A small helical protein whose acidic side chains lie interspersed with aliphatic ones poses a problem of solvation: a binder that covers the nonpolar surface must also pay for stripping water from the neighbouring carboxylates. The target here was such a protein, a three-helix bundle dimerization domain-containing protein from an unclassified Rathayibacter.

Target sequence, possibly a single domain: MPDDVNLDQIVSEVSARLRTRFPDRPAAEVESAVQAELDALAGRPVQDYLSVLTERAAKSRLKKSHPDA

Starting antibody Fv: VH: EVKLLESGGGLVQPGGSLKLSCAASGFLFRLHDMNWVRQAPGKGLEWIGEIKGDGSTINYTPSLKDKFIISRDNAKNTLYLQMIKVRSEDTALYYCVRSRGYLKMFLSWGQGTLVTVSA VL: QAVVTQESALTTSPGETVTLTCRSSTGAVTTSHYANWVQEKPDHLFTGLIGGTSNRIPGVPARFSGSLIGDKAALTITGAQTEDEAIYFCALYYNNYWVFGGGTKLTVL

A model of the two together, with the target as the first chain:
Amino acid sequence: MPDDVNLDQIVSEVSARLRTRFPDRPAAEVESAVQAELDALAGRPVQDYLSVLTERAAKSRLKKSHPDA
Amino acid sequence: EVKLLESGGGLVQPGGSLKLSCAASGFLFRLHDMNWVRQAPGKGLEWIGEIKGDGSTINYTPSLKDKFIISRDNAKNTLYLQMIKVRSEDTALYYCVRSRGYLKMFLSWGQGTLVTVSA
Amino acid sequence: QAVVTQESALTTSPGETVTLTCRSSTGAVTTSHYANWVQEKPDHLFTGLIGGTSNRIPGVPARFSGSLIGDKAALTITGAQTEDEAIYFCALYYNNYWVFGGGTKLTVL
């Protein structure tokens, strides 16, 4: 399993990039989506490219959902 | 370095109340579910409850639901446990435990704070 | 409420492989119980070892492994060391709450 401090850093960096792409979404919602997708991937045997795969998955999740205030 | 430091323990009379704190550092507190676990003298561990990283959901052991209130303040990186109408059976070391919710792993434990309920 | 059962005590020797088990009163332990293993050393020093059945927590020695064996969760120590003498607790998840086992005292002679 990856170092959990590294996982926190991935969440922070991916969330920052996705907040730029989804400026109308609450920052906490973007972060929650990134966290959920990262944690799903980090539990699997294949650990390579976690940041890229997390960003792709979180972006897809955010596109499918609408802002809910 | 991950640190979890519990405080607020001490002597309390039966029927009293007490609020415990856990100061967290070395990780992004808001990204982690937090848990309270206790250990009575000479006994094993009892999970009290958890609060999700964003504070959205709080779960308790069913038999303990009305005895405790868990809360967190993400601006202060602090987890809380409010104890209500304490009984002698509540005498224990109380531990703050960090977990990662989706993975459901208990990652880090504090040193505990002792609560003694004495008539 | 579910009851989680562990061996009360086990004895092993340095270099031996020992397996601790964790049983649920509700039936077979599955990956949905997310078994965790935690080590207690004197005085009340708790260290997480395994979570999610088999995921080793960072920094935990490779001799510790988690699995499902039959209907139980298991912690295996491959090549036990004297410093592994401790009490080991498992915890199982029941949809929205955790139950700890009573703990296994492992003696390494």

All structures and changes in binding were computed predictions, not measurements. Residues were numbered sequentially along each chain, without an antibody numbering scheme. Each candidate was made from and compared with the reference, the best design so far. The first reference was the starting Fv, which could not be placed reliably on the target.

## Candidate 1

With VH L31N/Y102Q, the modelled interface deteriorated. Polar amides replaced an aliphatic side chain in CDR-H1 and an aromatic one in CDR-H3. Neither design had a dependable binding geometry, so no contact could explain the result.

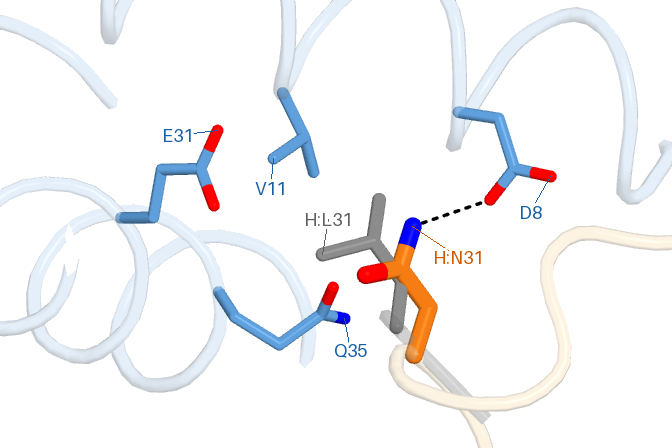
VH L31N is shown with the old side chain in gray, the new one in orange, and target Asp8, Val11, Glu31 and Gln35 in blue. Only one of the repeated predictions is pictured each time, with dashes for its possible hydrogen bonds; the text counts only contacts that most of the models share.

## Candidate 2

VH L28Y/R98Y/L107P caused the modelled interface to deteriorate. The mutations added a ring to CDR-H1, while CDR-H3 lost a positive charge and gained a backbone-restricting proline. The position of the Fv remained uncertain, leaving the cause unknown.

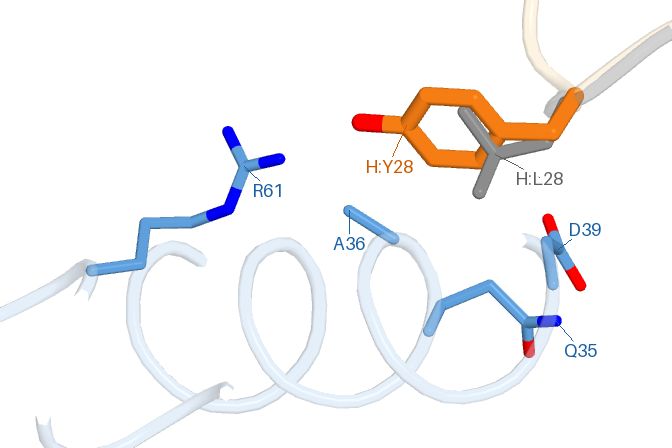
VH L28Y is shown near target Gln35, Ala36, Asp39 and Arg61, with the old binder laid onto the new pose.

## Candidate 3

After VH R30E/L107F, the modelled interface deteriorated. A charge reversal in CDR-H1 and a larger hydrophobic residue in CDR-H3 yielded no complex reliable enough to interpret. The starting Fv remained the reference.

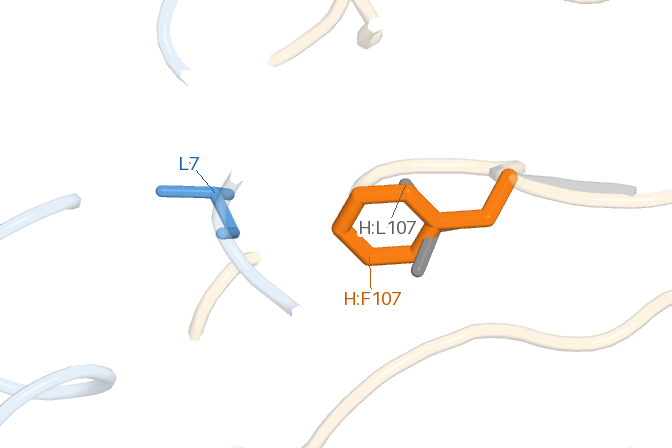
VH L107F is shown beside target Leu7, with the old binder laid onto the new pose.

## Candidate 4

The adjacent CDR-H3 mutations VH Y102G/L103W improved the modelled interface. The Fv now adopted a defined position, in which VH Trp103 lay against target Met1, Pro2, Leu7, Leu38 and Ala42, and VH Gly102 only grazed target Asp39 and Ala42.

The broad indole plausibly spanned this nonpolar patch, formed by the target's N-terminus and helices, better than leucine could, while glycine may have given the loop freedom to seat it. The two contributions were not separated, and both mutations were carried into the new reference.

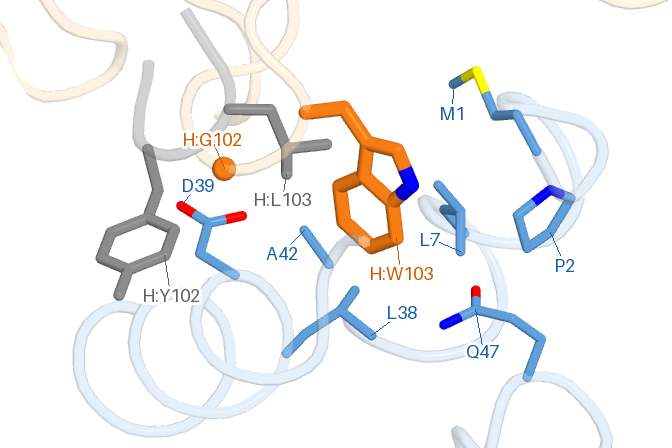
VH Y102G/L103W is shown with target Met1, Pro2, Leu7, Leu38, Asp39 and Ala42.

## Candidate 5

When VH R98Y/R100A was combined with VL R56Y, the modelled interface deteriorated sharply. In the reference CDR-H3, VH Arg98 formed a salt bridge with target Asp4, while VH Arg100 paired with target Asp8, rested on Leu7 and hydrogen-bonded to Gln35. VL Arg56 in CDR-L2 only skimmed target Met1. The candidate had no reliable placement, probably because both charge pairs were removed, although no mutation was tested alone.

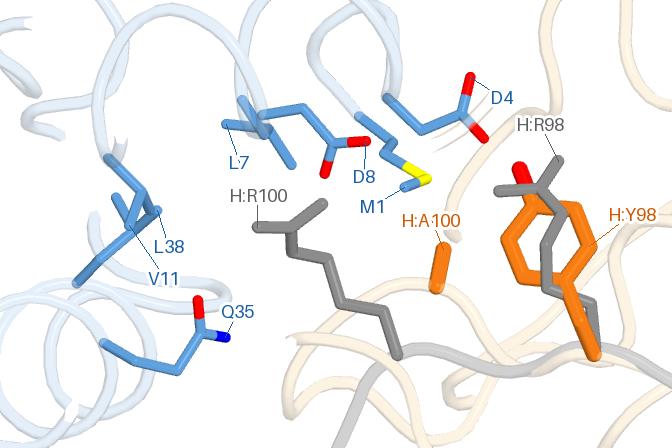
VH R98Y/R100A is shown near target Asp4, Leu7, Asp8 and Gln35, with the candidate laid onto the reference pose.

## Candidate 6

VH R30M/R100K produced a large deterioration in the modelled interface, and the binding geometry became uncertain. VH Arg30 in CDR-H1 had lain against target Glu31 in a salt bridge that methionine could not form. Lysine preserved the charge at VH position 100 but lacked the flat guanidinium group, which can donate hydrogen bonds in several directions. Either change could have been responsible.

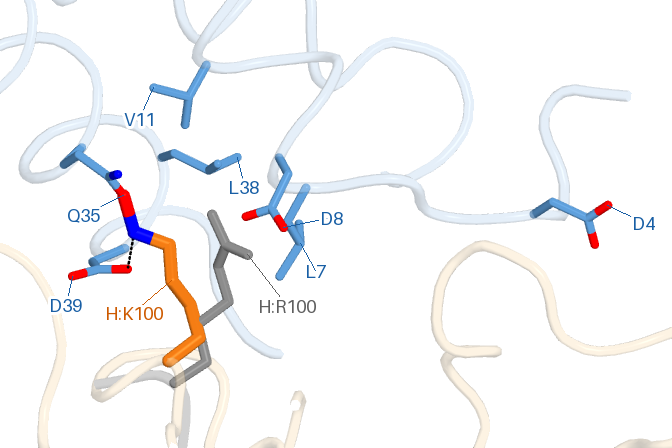
VH R100K is shown with target Asp4, Leu7, Asp8 and Gln35.

## Candidate 7

This candidate carried VH G102Q/W103L and VL Y93W, and its modelled interface deteriorated. The Fv could no longer be positioned with confidence. Leucine offered less surface to the nonpolar patch under VH Trp103, and glutamine added bulk where VH Gly102 had approached target Asp39 and Ala42; both may have mattered. VL Tyr93 in CDR-L3 had made no consistent target contact.

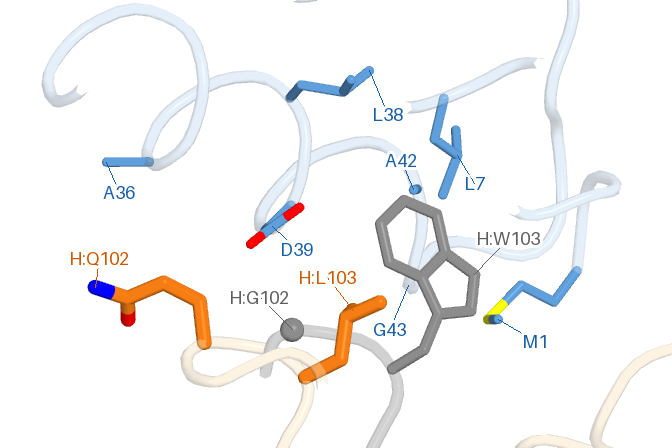
VH G102Q/W103L is shown with target Met1, Leu7, Leu38, Asp39 and Ala42.

## Candidate 8

With VH L31F/G102R, the modelled interface deteriorated markedly, leaving no dependable pose. VH Leu31 had nestled among target Asp8, Val11 and Glu31, where a rigid phenyl ring may have fitted poorly. Arginine at VH position 102 might have paired with nearby target Asp39, but could equally have crowded the loop.

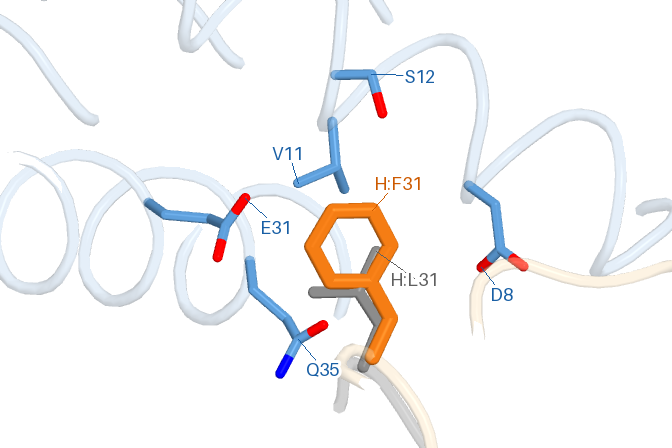
VH L31F is shown with target Asp8, Val11, Ser12, Glu31 and Gln35.

## Candidate 9

VH H32R/D54E led to a severe deterioration of the modelled interface and an unresolved placement. VH His32 in CDR-H1 had been in marginal contact with target Asp4 and Asp8, as had VH Asp54 in CDR-H2 with target Ser32. Such light contacts did not explain the size of the effect. Adding positive charge near the aspartates was not sufficient in this combination.

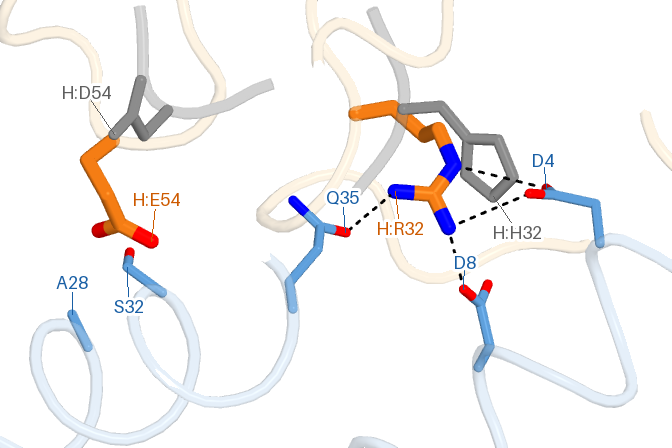
VH H32R/D54E is shown with target Asp4, Asp8, Ala28, Ser32 and Gln35.

## Candidate 10

On introduction of VH L28D/R100S and VL R56K, the modelled interface deteriorated greatly, and no trustworthy complex emerged. VH Leu28 had rested against target Asp8 and made a backbone hydrogen bond to it. The VH mutations thus put a negative charge beside that carboxylate while removing its partner, VH Arg100, a likely electrostatic penalty. The VL mutation conserved charge at a peripheral contact with target Met1.

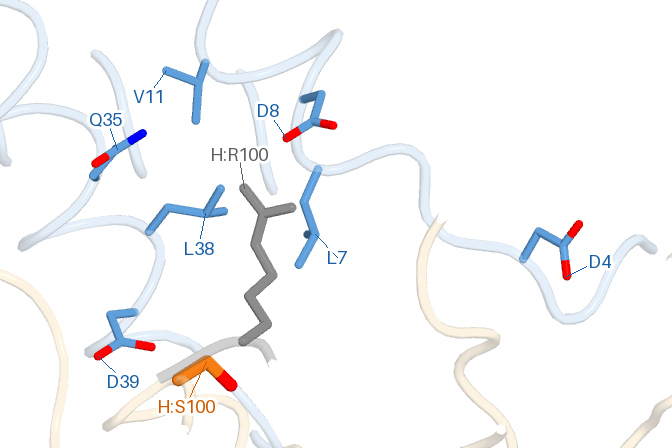
VH R100S is shown with target Asp4, Leu7, Asp8 and Gln35.

## Candidate 11

VH R98N/G102K together with VL P58N made the modelled interface deteriorate steeply, and the orientation of the Fv was no longer defined. Neutral asparagine could not reproduce the salt bridge from VH Arg98 to target Asp4, and a lysine elsewhere in the loop evidently did not compensate. VL Pro58 in CDR-L2 had brushed the target from Met1 to Asp4, so its replacement may also have contributed.

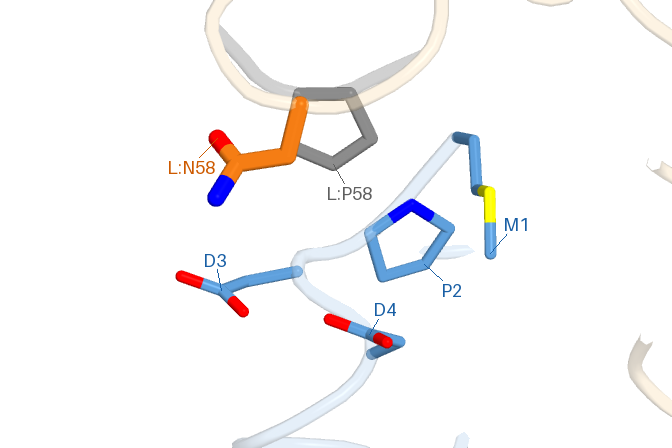
VL P58N is shown near target Met1, Pro2, Asp3 and Asp4, with the candidate laid onto the reference pose.

## Candidate 12

Pairing VH H32Q with VL N55T caused the modelled interface to deteriorate. Both positions had been marginal, and both gained contacts: VH Gln32 hydrogen-bonded to target Gln35, and VL Thr55 in CDR-L2 met target Val5. However, the Fv shifted. VH Leu28 gave up its packing and backbone hydrogen bond with target Asp8 and moved to Glu31, VH Arg30 transferred its packing from target Glu31 to Ala28, and VH Leu31 reached target Ser32. The new contacts apparently did not repay the displacement of CDR-H1.

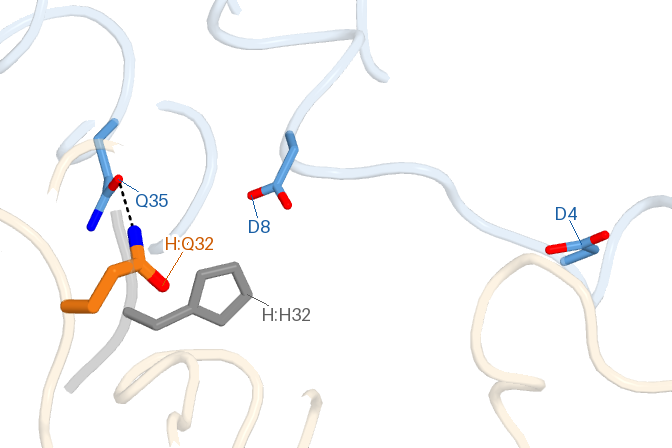
VH H32Q is shown with target Asp4, Asp8 and Gln35.

## Candidate 13

With VH F27Y/R100K, the modelled interface deteriorated strongly, and the Fv lacked a reliable position. VH Phe27 in CDR-H1 had made only glancing contact with target Asp8, and tyrosine added just a hydroxyl. Together with candidate 6, this suggested that VH position 100 depended on the shape and hydrogen bonding of arginine as well as its charge, although lysine was not tested alone.

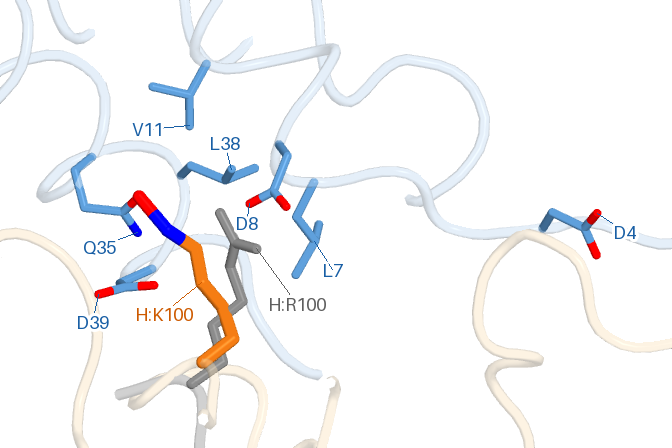
VH R100K is shown among target Asp4, Leu7, Asp8, Val11 and Gln35.

## Candidate 14

VH G102Y and VL R56H were introduced together, and the modelled interface deteriorated. The restored VH Tyr102 leaned on target Ala36 and Asp39, and VH Leu31 gained packing and a backbone hydrogen bond with target Gln35. VH Arg100 exchanged its hydrogen bond to target Gln35 for a salt bridge with Asp39, while VH Trp103 lost contact with target Pro2 and Leu38. VL His56, like the arginine, only skimmed target Met1.

Bulk at VH position 102 therefore seemed to compromise the seating of the indole. Unlike the starting Fv, this candidate had a defined pose, which pointed to VH Trp103 as an anchor.

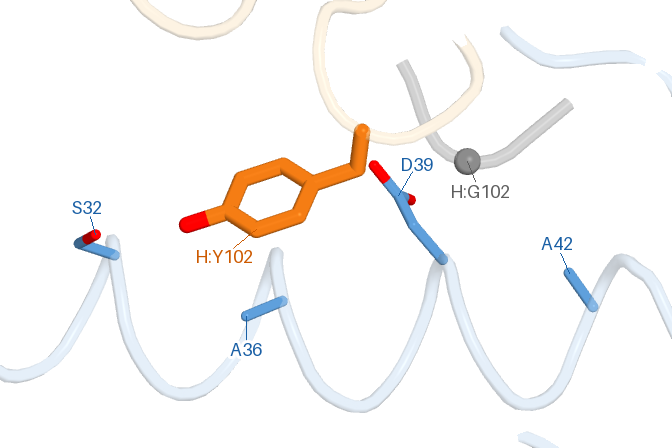
VH G102Y is shown with target Ser32, Ala36, Asp39 and Ala42.

## Candidate 15

VH R30N/W103I brought a large deterioration of the modelled interface, with no well-defined complex. Asparagine removed the charge that VH Arg30 had presented to target Glu31. Isoleucine, though hydrophobic, was probably too compact to reach from target Met1 to Ala42 as VH Trp103 had. The two losses could not be weighed separately.

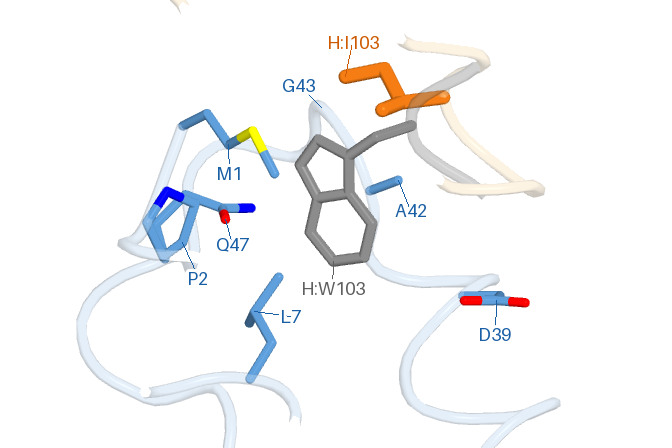
VH W103I is shown near target Met1, Pro2, Leu7, Asp39 and Ala42, with the candidate laid onto the reference pose.

## Candidate 16

With VH L28I/R98K/M105V, the modelled interface improved greatly. Each new residue kept its predecessor's contacts: VH Ile28 the packing and backbone hydrogen bond with target Asp8, VH Lys98 the salt bridge with target Asp4, and VH Val105 in CDR-H3 the contact with target Met1. Elsewhere, VH His32 settled against target Asp4 and hydrogen-bonded to it, VH Trp103 reached target Leu50, and VH Arg100 lost its hydrogen bond to target Gln35.

The less flexible β-branched side chains and the slimmer cation may have let the loops fit more closely, but the contacts only partly explained so large a gain. All three mutations entered the new reference, their individual shares unknown.

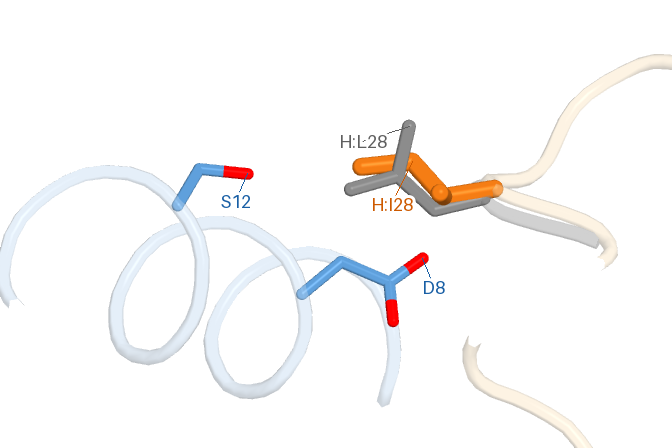
VH L28I is shown with target Asp8 and Ser12.

## Candidate 17

The CDR-L2 mutations VL N55L/P58F improved the modelled interface. VL Pro58 had rested on target Asp3, whereas VL Phe58 covered target Pro2 as well, consistent with the tendency of aromatic rings to stack on proline. VL Leu55 remained peripheral, grazing target Gly43 in addition to Met1.

VH Leu31 gained packing against target Gln35, VH His32 moved its packing from target Asp4 to Asp8 and added a hydrogen bond there, and VH Trp103 withdrew from target Leu50. Better coverage of the target's N-terminus was a plausible explanation, though neither mutation was isolated. Both were retained.

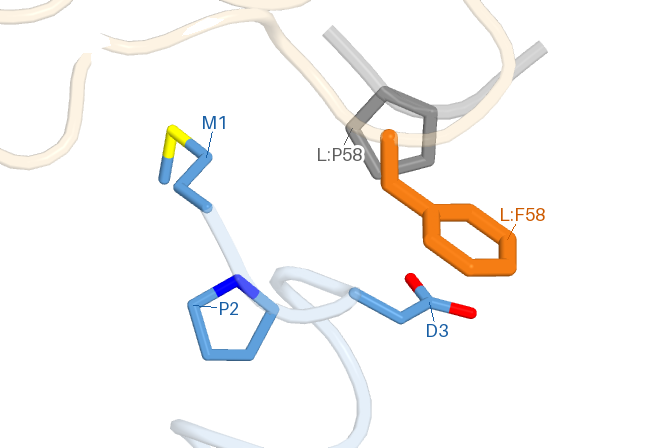
VL P58F is shown with target Met1, Pro2 and Asp3.

## Final design and site preferences

Candidate 17 was the best design overall, with a confidently modelled interface that was greatly improved over the start. It carried VH L28I/R98K/Y102G/L103W/M105V and VL N55L/P58F.

Final sequence: VH: EVKLLESGGGLVQPGGSLKLSCAASGFIFRLHDMNWVRQAPGKGLEWIGEIKGDGSTINYTPSLKDKFIISRDNAKNTLYLQMIKVRSEDTALYYCVKSRGGWKVFLSWGQGTLVTVSA VL: QAVVTQESALTTSPGETVTLTCRSSTGAVTTSHYANWVQEKPDHLFTGLIGGTSLRIFGVPARFSGSLIGDKAALTITGAQTEDEAIYFCALYYNNYWVFGGGTKLTVL

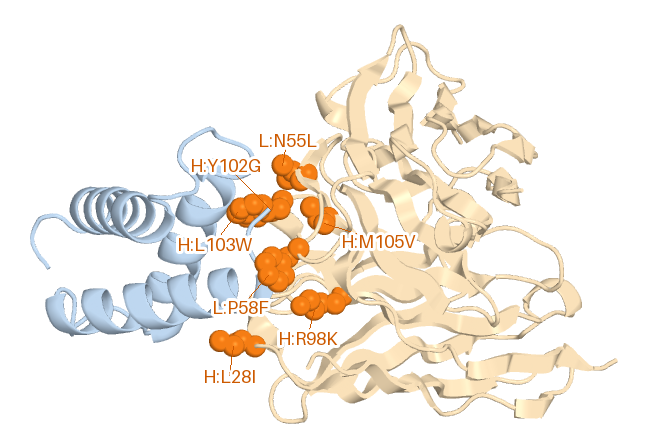
The whole final complex is shown with the target in pale blue, the Fv in pale orange, and side chains that differ from the start as orange spheres.

The predictions favored a large aromatic anchor, VH Trp103, on the patch formed by target Met1, Pro2, Leu7, Leu38 and Ala42, with a hydrogen bond to target Asp39 and the minimal VH Gly102 beside it. Nonpolar VH Val105, VH Leu107 and VL Phe58 covered the target's N-terminal segment, and VL Arg56 formed a backbone-to-backbone hydrogen bond with target Met1.

Around this core, they favored well-placed partners for the carboxylates: lysine or arginine at VH position 98 for target Asp4, VH Arg100 and the hydrogen-bonding VH His32 for target Asp4 and Asp8, and VH Arg30 for target Glu31. Aliphatic residues at VH positions 28 and 31 seated CDR-H1 near target Asp8 and Val11. In the final model, both VH Arg100 and the backbone of VH Leu31 hydrogen-bonded to target Gln35.

Because mutations came in groups, these positional preferences remained inferences. The predictions disfavored candidates that removed the salt bridges, replaced VH Arg100 even with lysine, reduced VH Trp103 to an aliphatic residue, enlarged VH Gly102, or gained new contacts at the cost of moving CDR-H1 away from target Asp8.